Designing a minibinder for the flagellar chaperone FliS

The target is FliS from Zetaproteobacteria, a chaperone that escorts flagellin for secretion. The binding site is a broad, mostly helical surface that mixes hydrophobic patches with charged and polar side chains.

Target sequence: MTRYQAYQAYQGNQVEGAGPLGLVLLTYEALFKSLGRSRMAIQAGDMYAEATHTSRSVEALIELNTSLNMEAGGDIAQSLASLYMYMINRLSSGLCSSSTEHVDEVITLVQELREGWMQLSSQQKHESNQNRPQLRVATG

The starting binder has 83 residues and four helices: DDIKKKARKLLKKLRDFIENIIKKAYSDDPEARKEAAELKAKFEEIIANNEGAAARLLILIFDLDTDDKDPEALKEFIKKYLQ

Computed backbone of the complex, before any changes:
């Protein structure tokens, strides 16, 4: 099946169970794995693998940025877009530097965003499972 | 570095936005809970806003998880998340 066949399959269907937030979280998981592979490649001195996995990480960030609804989103969408662009530039500028600092920084940013999205995703489950105290809510 | 500091400020803004939604969702005030649901729906519209975005994200996820781009494997992966 080609990419256009995948688009055709989607056009007739709804995203079920995942929703937009779920799909973004899955993308973050895949991005996190790709960043980890880039990090391992740097540590192994494998410049080809480093370039491959860094490029895949950048592609994921570009797609996340492209998927934003800038018309509806205002300041939040602009903040997300700027943060994704920062990550892209950080990864690109650190490529083949023999250091993991750029990748580690982006991993940290991705993790902090993911934690926020996961809190939002689990909010309705918290109401149905009120004896789940490990969820953290910023309330007094 | 100014750019790094700006990135951290943007992250804090996004985290504060999410925390505000959660705070309202747990409020005793029904109007605050309704506002939280509306803000969550708006946020979901912002982050992946159209039918094409979902397909592109799914294809990207598949490409990141596999080096073998078997079309039937991609079709089965997409079916897992679409009807």
């Amino acid at each position: 099946m080609t990419r256009y066949q995948a688009y055709q399959a989607y056009q007739g269907n709804q995203v079920e169970g995942a929703g937009p937030l779920g799909l973004v979280l899955l993308t973050y998981e895949a991005l996190f794995k790709s960043l980890g592979r880039s990090r391992m490649a740097i540590q192994a001195g494998d410049m080809y693998a480093e370039a491959t996995h860094t490029s895949r990480s950048v592609e994921a960030l570009i797609e996340l940025n492209t998927s934003l609804n800038m018309e509806a989103g205002g300041d939040i969408a602009q903040s997300l877009a700027s943060l994704y662009m920062y990550m892209i530039n950080r990864l690109s500028s650190g490529l083949c530097s023999s250091s993991t600092e750029h990748v580690d920084e982006v991993i940290t940013l991705v993790q902090e965003l993911r934690e926020g999205w996961m809190q939002l995703s689990s909010q309705q489950k918290h109401e149905s499972n009120q004896n789940r105290p490990q969820l953290r809510v910023a309330t007094g | 570095d100014d750019i790094k500091k700006k990135a951290r400020k943007l992250l804090k803004k996004l985290r504060d936005f999410i925390e505000n939604i959660i705070k309202k969702a747990y409020s005793d005030d029904p109007e605050a809970r309704k506002e939280a649901a509306e803000l969550k729906a708006k946020f979901e519209e912002i982050i992946a806003n159209n039918e094409g975005a979902a397909a592109r994200l799914l294809i990207l996820i598949f490409d990141l998880d596999t080096d073998d781009k078997d079309p039937e494997a991609l079709k089965e992966f997409i079916k897992k998340y679409l009807q």

Every structure here, and every gain, loss or tie in binding, is a computed estimate rather than a measurement. Each design mutates the best design so far, initially the starting binder, and is compared with it.

The first design makes E19Q and D65S. Binder E19 has no lasting contact with FliS, and D65 grazes target A30 and K33. Would the binder bind better or worse?

Prediction: Neither, it should be similar, and both mutations are set aside. Q19 hydrogen-bonds to target Q119, while S65 loses touch. An exposed hydrogen bond may add little, since water offers the same.

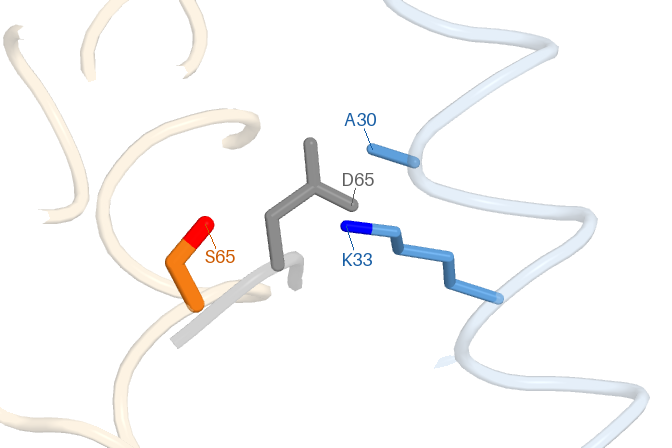
D65S beside target A30 and K33, with the old side chain gray, the new one orange and target residues blue. In every panel, a dashed line is a polar contact in that particular model; the text counts only contacts that most of the models share.

Next come E19Y and A25S in helix 1, where A25 rests against target Q123. Does this variant bind less well than the best design so far?

Prediction: No, about as well, so the starting binder stays. Y19 finds no partner, and S25 adds a hydrogen bond to Q123, again with no evident benefit.

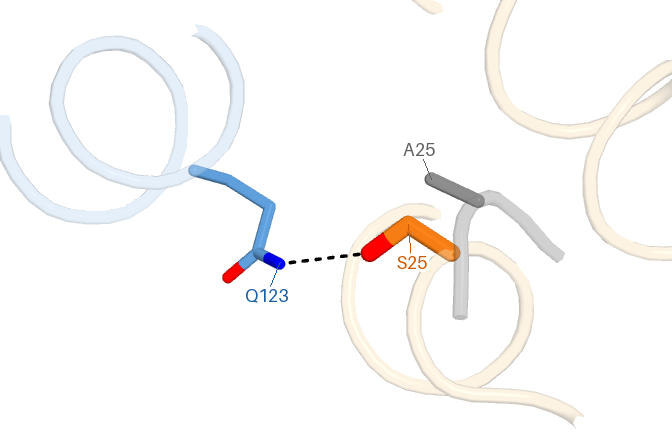
A25S with target Q123.

Consider I22L and N49G. In helix 1, I22 touches target Q119; in a loop, N49 lies against target N69 and shares a backbone hydrogen bond with target S67. Would you keep this variant or drop it?

Prediction: Keep it; binding improves. L22 reaches target L120 and Q123 as well as Q119. G49 makes only light contact, but binder N50 now hydrogen-bonds to the backbone of target T66 and S67. Broader packing, a more pliable loop or both could be responsible.

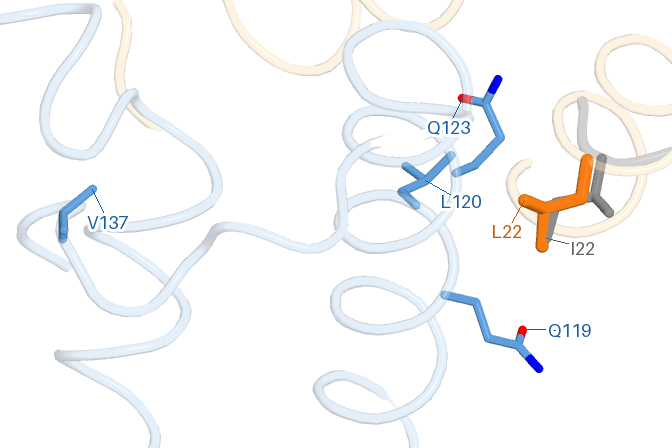
I22L with target Q119, L120 and Q123.

K13Q alters a helix 1 salt bridge partner of target D75, and A54Y a helix 3 residue that brushes target L23. Is binding worse or better?

Prediction: Much worse, and the pair is discarded. Q13 only skims target S79, while Y54 meets target Y10 and L23. The lost charge pair may be costly, or the tyrosine may crowd its site.

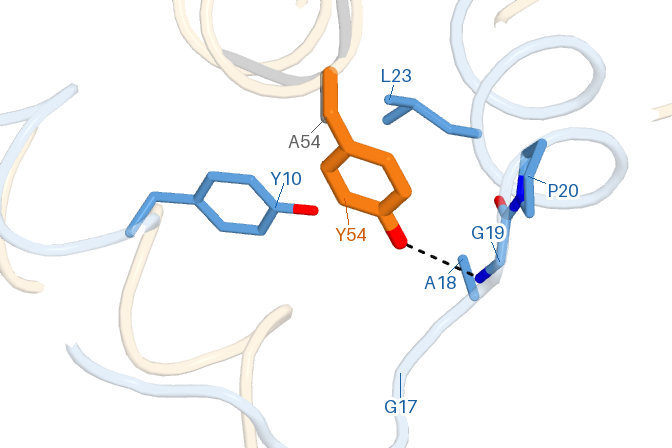
A54Y with target Y10, P20 and L23.

Binder E44, in helix 2, sits against target P20 and L21, and D65 now forms a salt bridge with target K33. In the model, do E44Q and D65E tighten or loosen the complex?

Prediction: They tighten it, and both carry forward. Q44 adds a hydrogen bond to the backbone of L21, and E65 retains the bridge. A neutral amide plausibly suits this hydrophobic patch better than a charge, though the two effects cannot be separated.

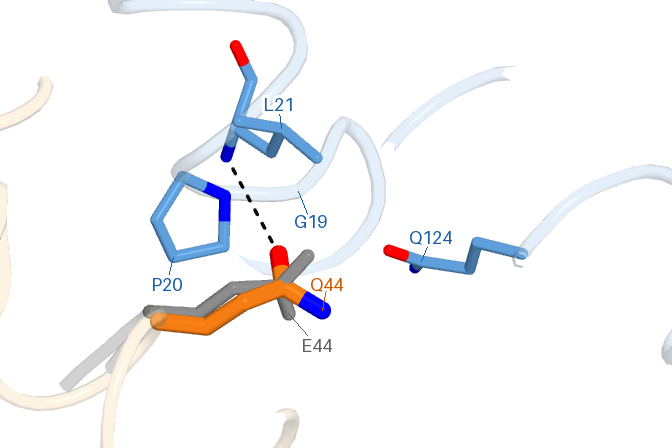
E44Q with target P20 and L21.

A48V changes a single loop residue that touches target P20. Would the binder bind better or worse?

Prediction: Better, and V48 is kept. It still contacts P20, and its extra methyl groups probably cover the hydrophobic ring more fully. Nearby loop contacts loosen, while binder I59 gains target R3 and A6.

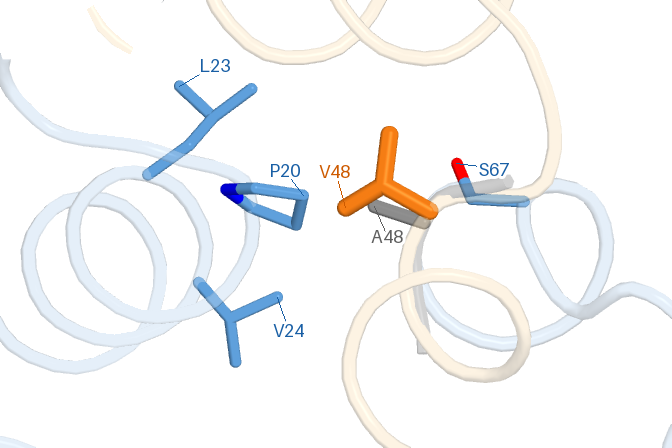
A48V with target P20, L23, V24 and S67.

In helix 1, L14 nestles among target I76, S79, L80 and L113. Does the L14V variant bind less well?

Prediction: No, just as well, so L14 remains. Valine gives up I76 and S79 but reaches target W117, apparently an even trade within a hydrophobic patch.

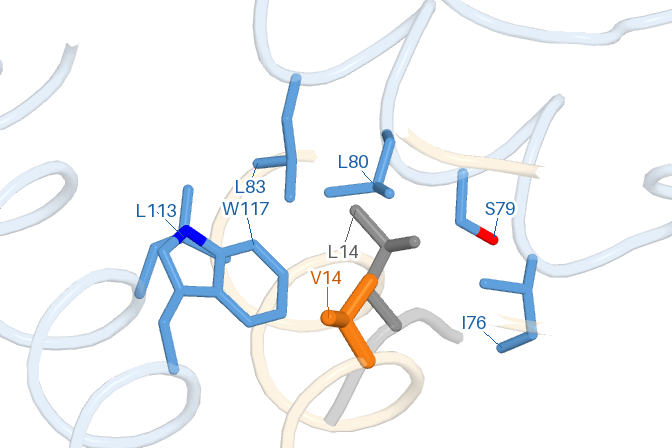
L14V with target I76, S79, L80, L113 and W117.

Now take E45P in helix 2 and I78Y in helix 4. E45 brushes target N69, and I78 brushes target A9 and Y10. Would you keep this variant or drop it?

Prediction: Drop it; binding suffers. P45 still grazes N69 and Y78 makes no lasting contact, but binder I18 and Q44 lose target L120 and L21, respectively. Proline may distort its helix, or tyrosine may disturb the binder's own packing.

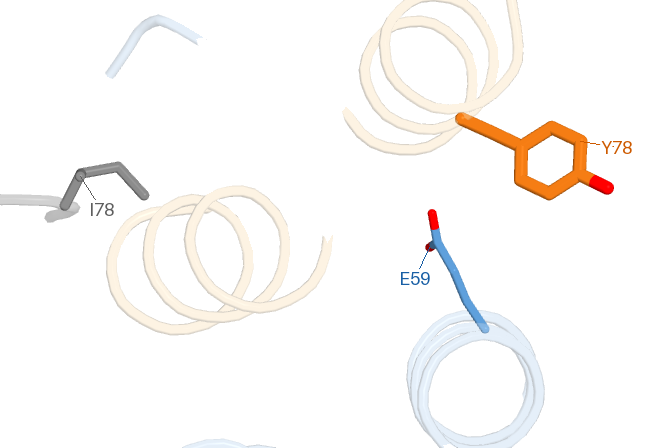
I78Y near target E59, with the old binder laid onto the new pose.

The next design combines L10Y, Y26S and I78V. In helix 1, L10 contacts target S79 and S82, and Y26 contacts target Q123; I78 is marginal, as before. Is binding worse or better?

Prediction: Neither; it is essentially unchanged, and none is adopted. Y10 of the binder extends to target L83, while S26 and V78 lose touch with FliS. The changes may offset one another, or each may matter little.

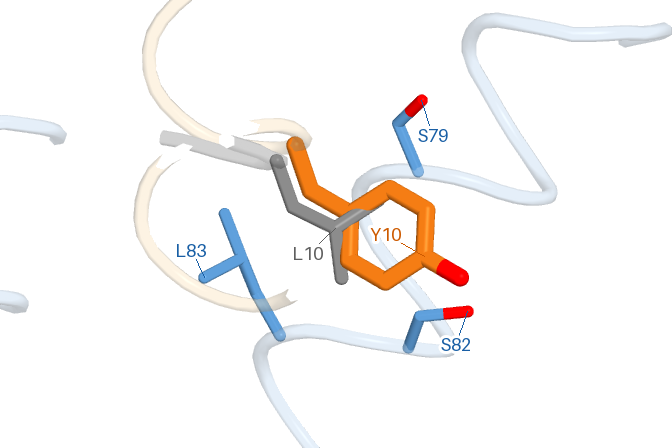
L10Y with target S79, S82 and L83.

Binder I18, in helix 1, lies over target G116, W117 and L120. In the model, does I18W tighten or loosen the complex?

Prediction: It loosens the complex, so I18 stays. Tryptophan gains target L113 but loses W117, and binder L11 and L14 lose target L83 and L113, respectively. The large ring seems to prop its neighbours away from the surface.

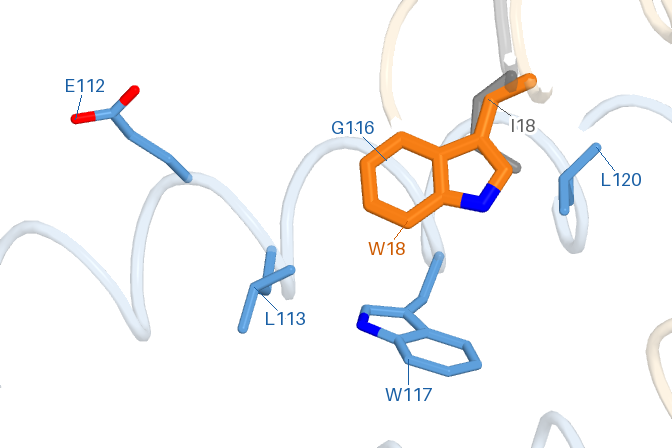
I18W with target L113, G116, W117 and L120.

A53S, A55T and E65N all fall in helix 3. A53 touches target S67, A55 touches target Y7 and Y10, and E65 lies against target A30 and bridges to K33. Would the binder bind better or worse?

Prediction: Neither, it should be similar, and the set is left behind. S53 holds its contact, T55 disengages, and N65 loses the salt bridge, which suggests that this charge pair is dispensable.

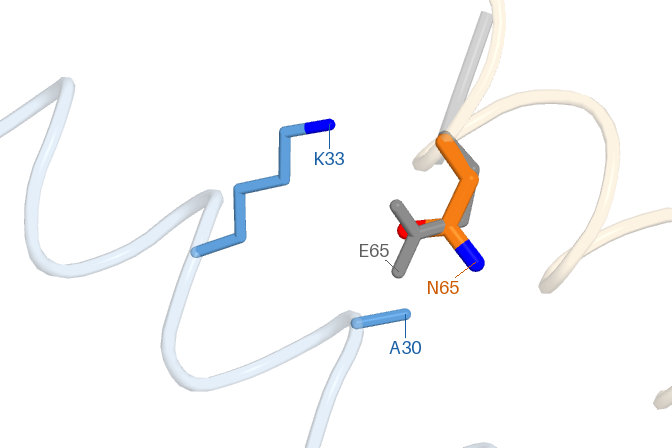
E65N with target A30 and K33.

F17P replaces a helix 1 residue resting on target I76, and L60V a helix 3 residue spanning target E59, A60 and E63. Does this variant bind less well?

Prediction: Yes, less well, and it is rejected. P17 still meets I76, V60 loses E59, and binder K13 loses its bridge to target D75. Proline lacks the backbone hydrogen a helix needs, making it a likely but unproven cause.

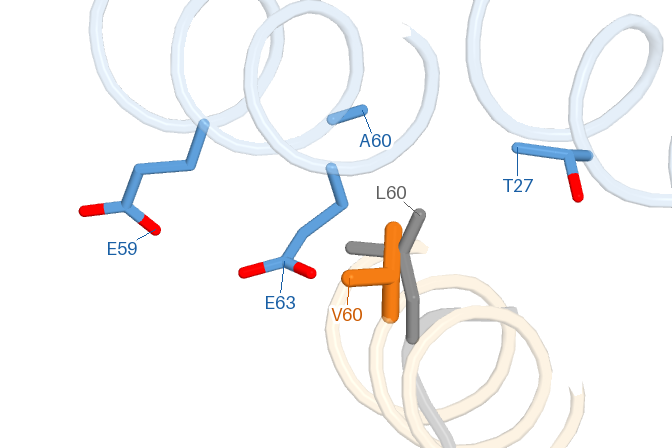
L60V with target E59, A60 and E63.

In helix 1, L11 contacts target L83, E112 and L113; in helix 3, L57 contacts target L23, E63 and L64. Would you keep or drop a variant with L11H and L57Q?

Prediction: Drop it; binding suffers greatly. H11 keeps its neighbours, adds target L109 and hydrogen-bonds to E112, but Q57 makes only glancing contacts. Both put polar groups against leucines, which probably costs more than the hydrogen bond returns.

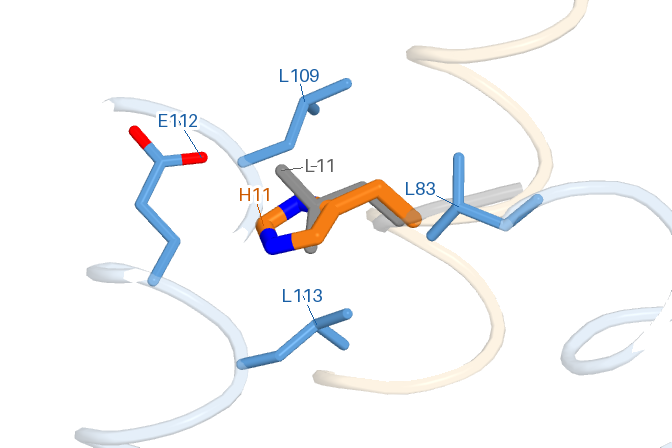
L11H with target L83, L109, E112 and L113.

F43Q, E45K and I46M alter helix 2. F43 touches target I76, W117 and L120, and E45 grazes target N69. I46 rests on target G73 and A77, with a backbone hydrogen bond to N69. Is binding worse or better?

Prediction: Neither; it barely moves, and none carries forward. Q43 loses I76, K45 stays peripheral, and M46 preserves the old contacts. Binder I47 now reaches target W117, perhaps compensating for the missing ring.

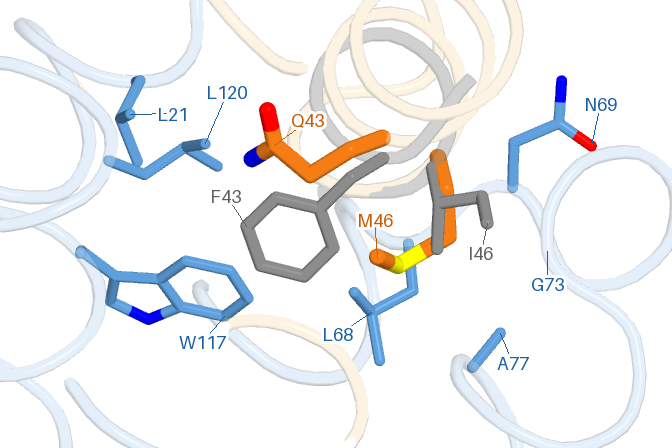
I46M and F43Q with target N69, G73, A77, W117 and L120.

In helix 3, I59 leans on target R3 and A6. In the model, does I59T tighten or loosen the complex?

Prediction: Neither; the modelled complex is about as tight, and I59 stays. Threonine lets go of both residues, so these contacts near the target's N-terminus appear to contribute little.

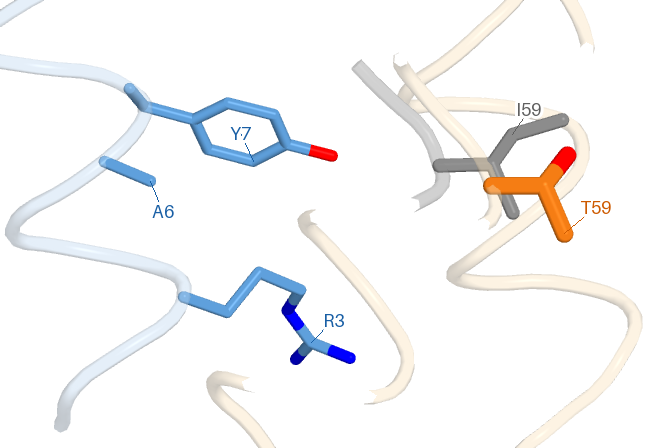
I59T with target R3, A6 and Y7.

Consider I3P, F43L and A73E. At the start of helix 1, I3 touches target Y86; F43 meets target I76, W117 and L120; and A73, in helix 4, has no lasting target contact. Would the binder bind better or worse?

Prediction: Better, and all three are retained. P3 keeps Y86, L43 keeps only W117, E73 stays clear of FliS, and binder I47 gains W117. These contacts do not clearly explain the improvement, though proline is generally well tolerated in a helix's first turn.

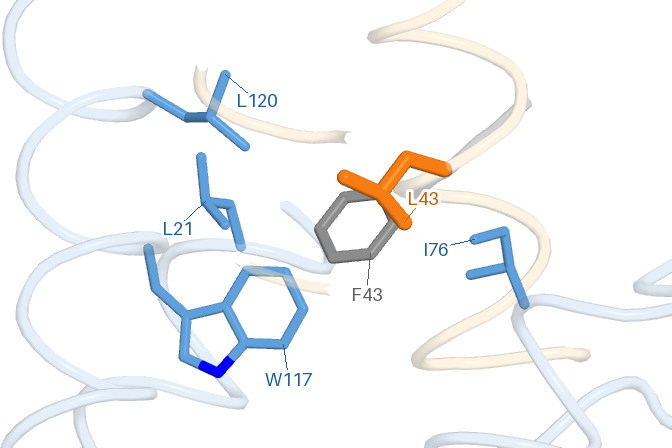
F43L with target L21, I76, W117 and L120.

In helix 3, I61 sits against target L26 and T27. Does the I61V variant bind less well?

Prediction: No, just as well, so I61 is left in place. Valine reaches the same residues, suggesting that the extra methyl group is unnecessary.

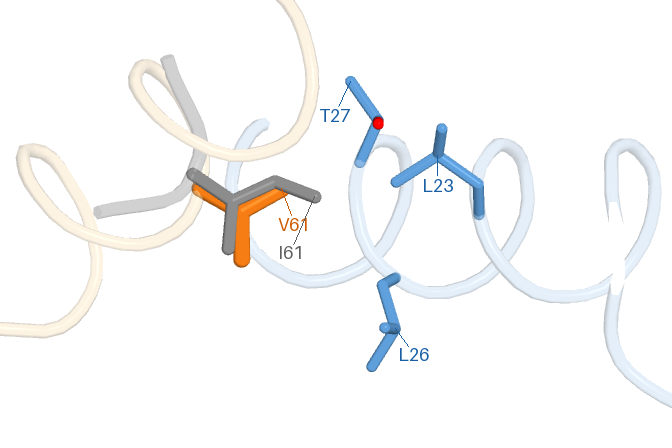
I61V with target L23, L26 and T27.

The best design overall carries I3P, I22L, F43L, E44Q, A48V, N49G, D65E and A73E. It is predicted to bind far better than the starting binder, with a confidently modelled interface.

Final sequence: DDPKKKARKLLKKLRDFIENILKKAYSDDPEARKEAAELKAKLQEIIVGNEGAAARLLILIFDLETDDKDPEELKEFIKKYLQ

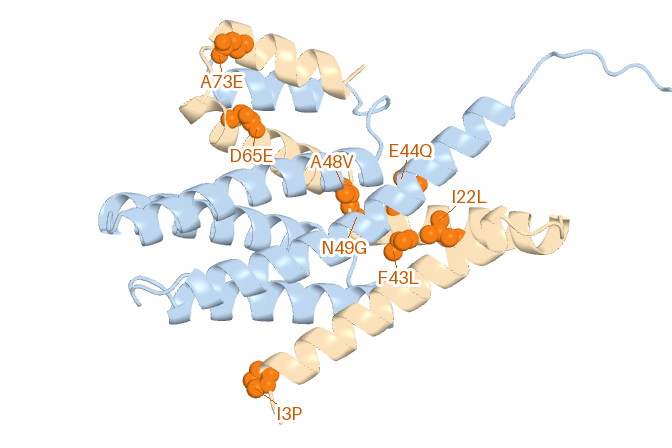
The final complex, with the target pale blue, the binder pale orange and side chains that differ from the start as orange spheres.

For this target, the predictions favor medium-sized hydrophobic side chains at the heart of the interface. Binder L11, L14, I18 and L22 cover the surface formed by target L80, L83, L113, W117 and L120, while binder L57 and I61 cover target L23, L26 and T27. Valine suffices at binder positions 14 and 61. Around target P20 and L21, the favored arrangement is a neutral Q44 beside hydrophobic I47 and V48, with V48 the only gain traced to a single mutation.

At the rim, extra hydrogen bonds from positions 19 and 25 bring no predicted benefit, and position 65 can do without its charge. The bridge from binder K13 to target D75 seems worth preserving, since designs that lose it fare worse, though always alongside other changes. The predictions argue against tryptophan at 18 and, on the weaker evidence of paired mutations, against tyrosine at 54 or 78, polar residues at 11 and 57, and proline at 17 or 45.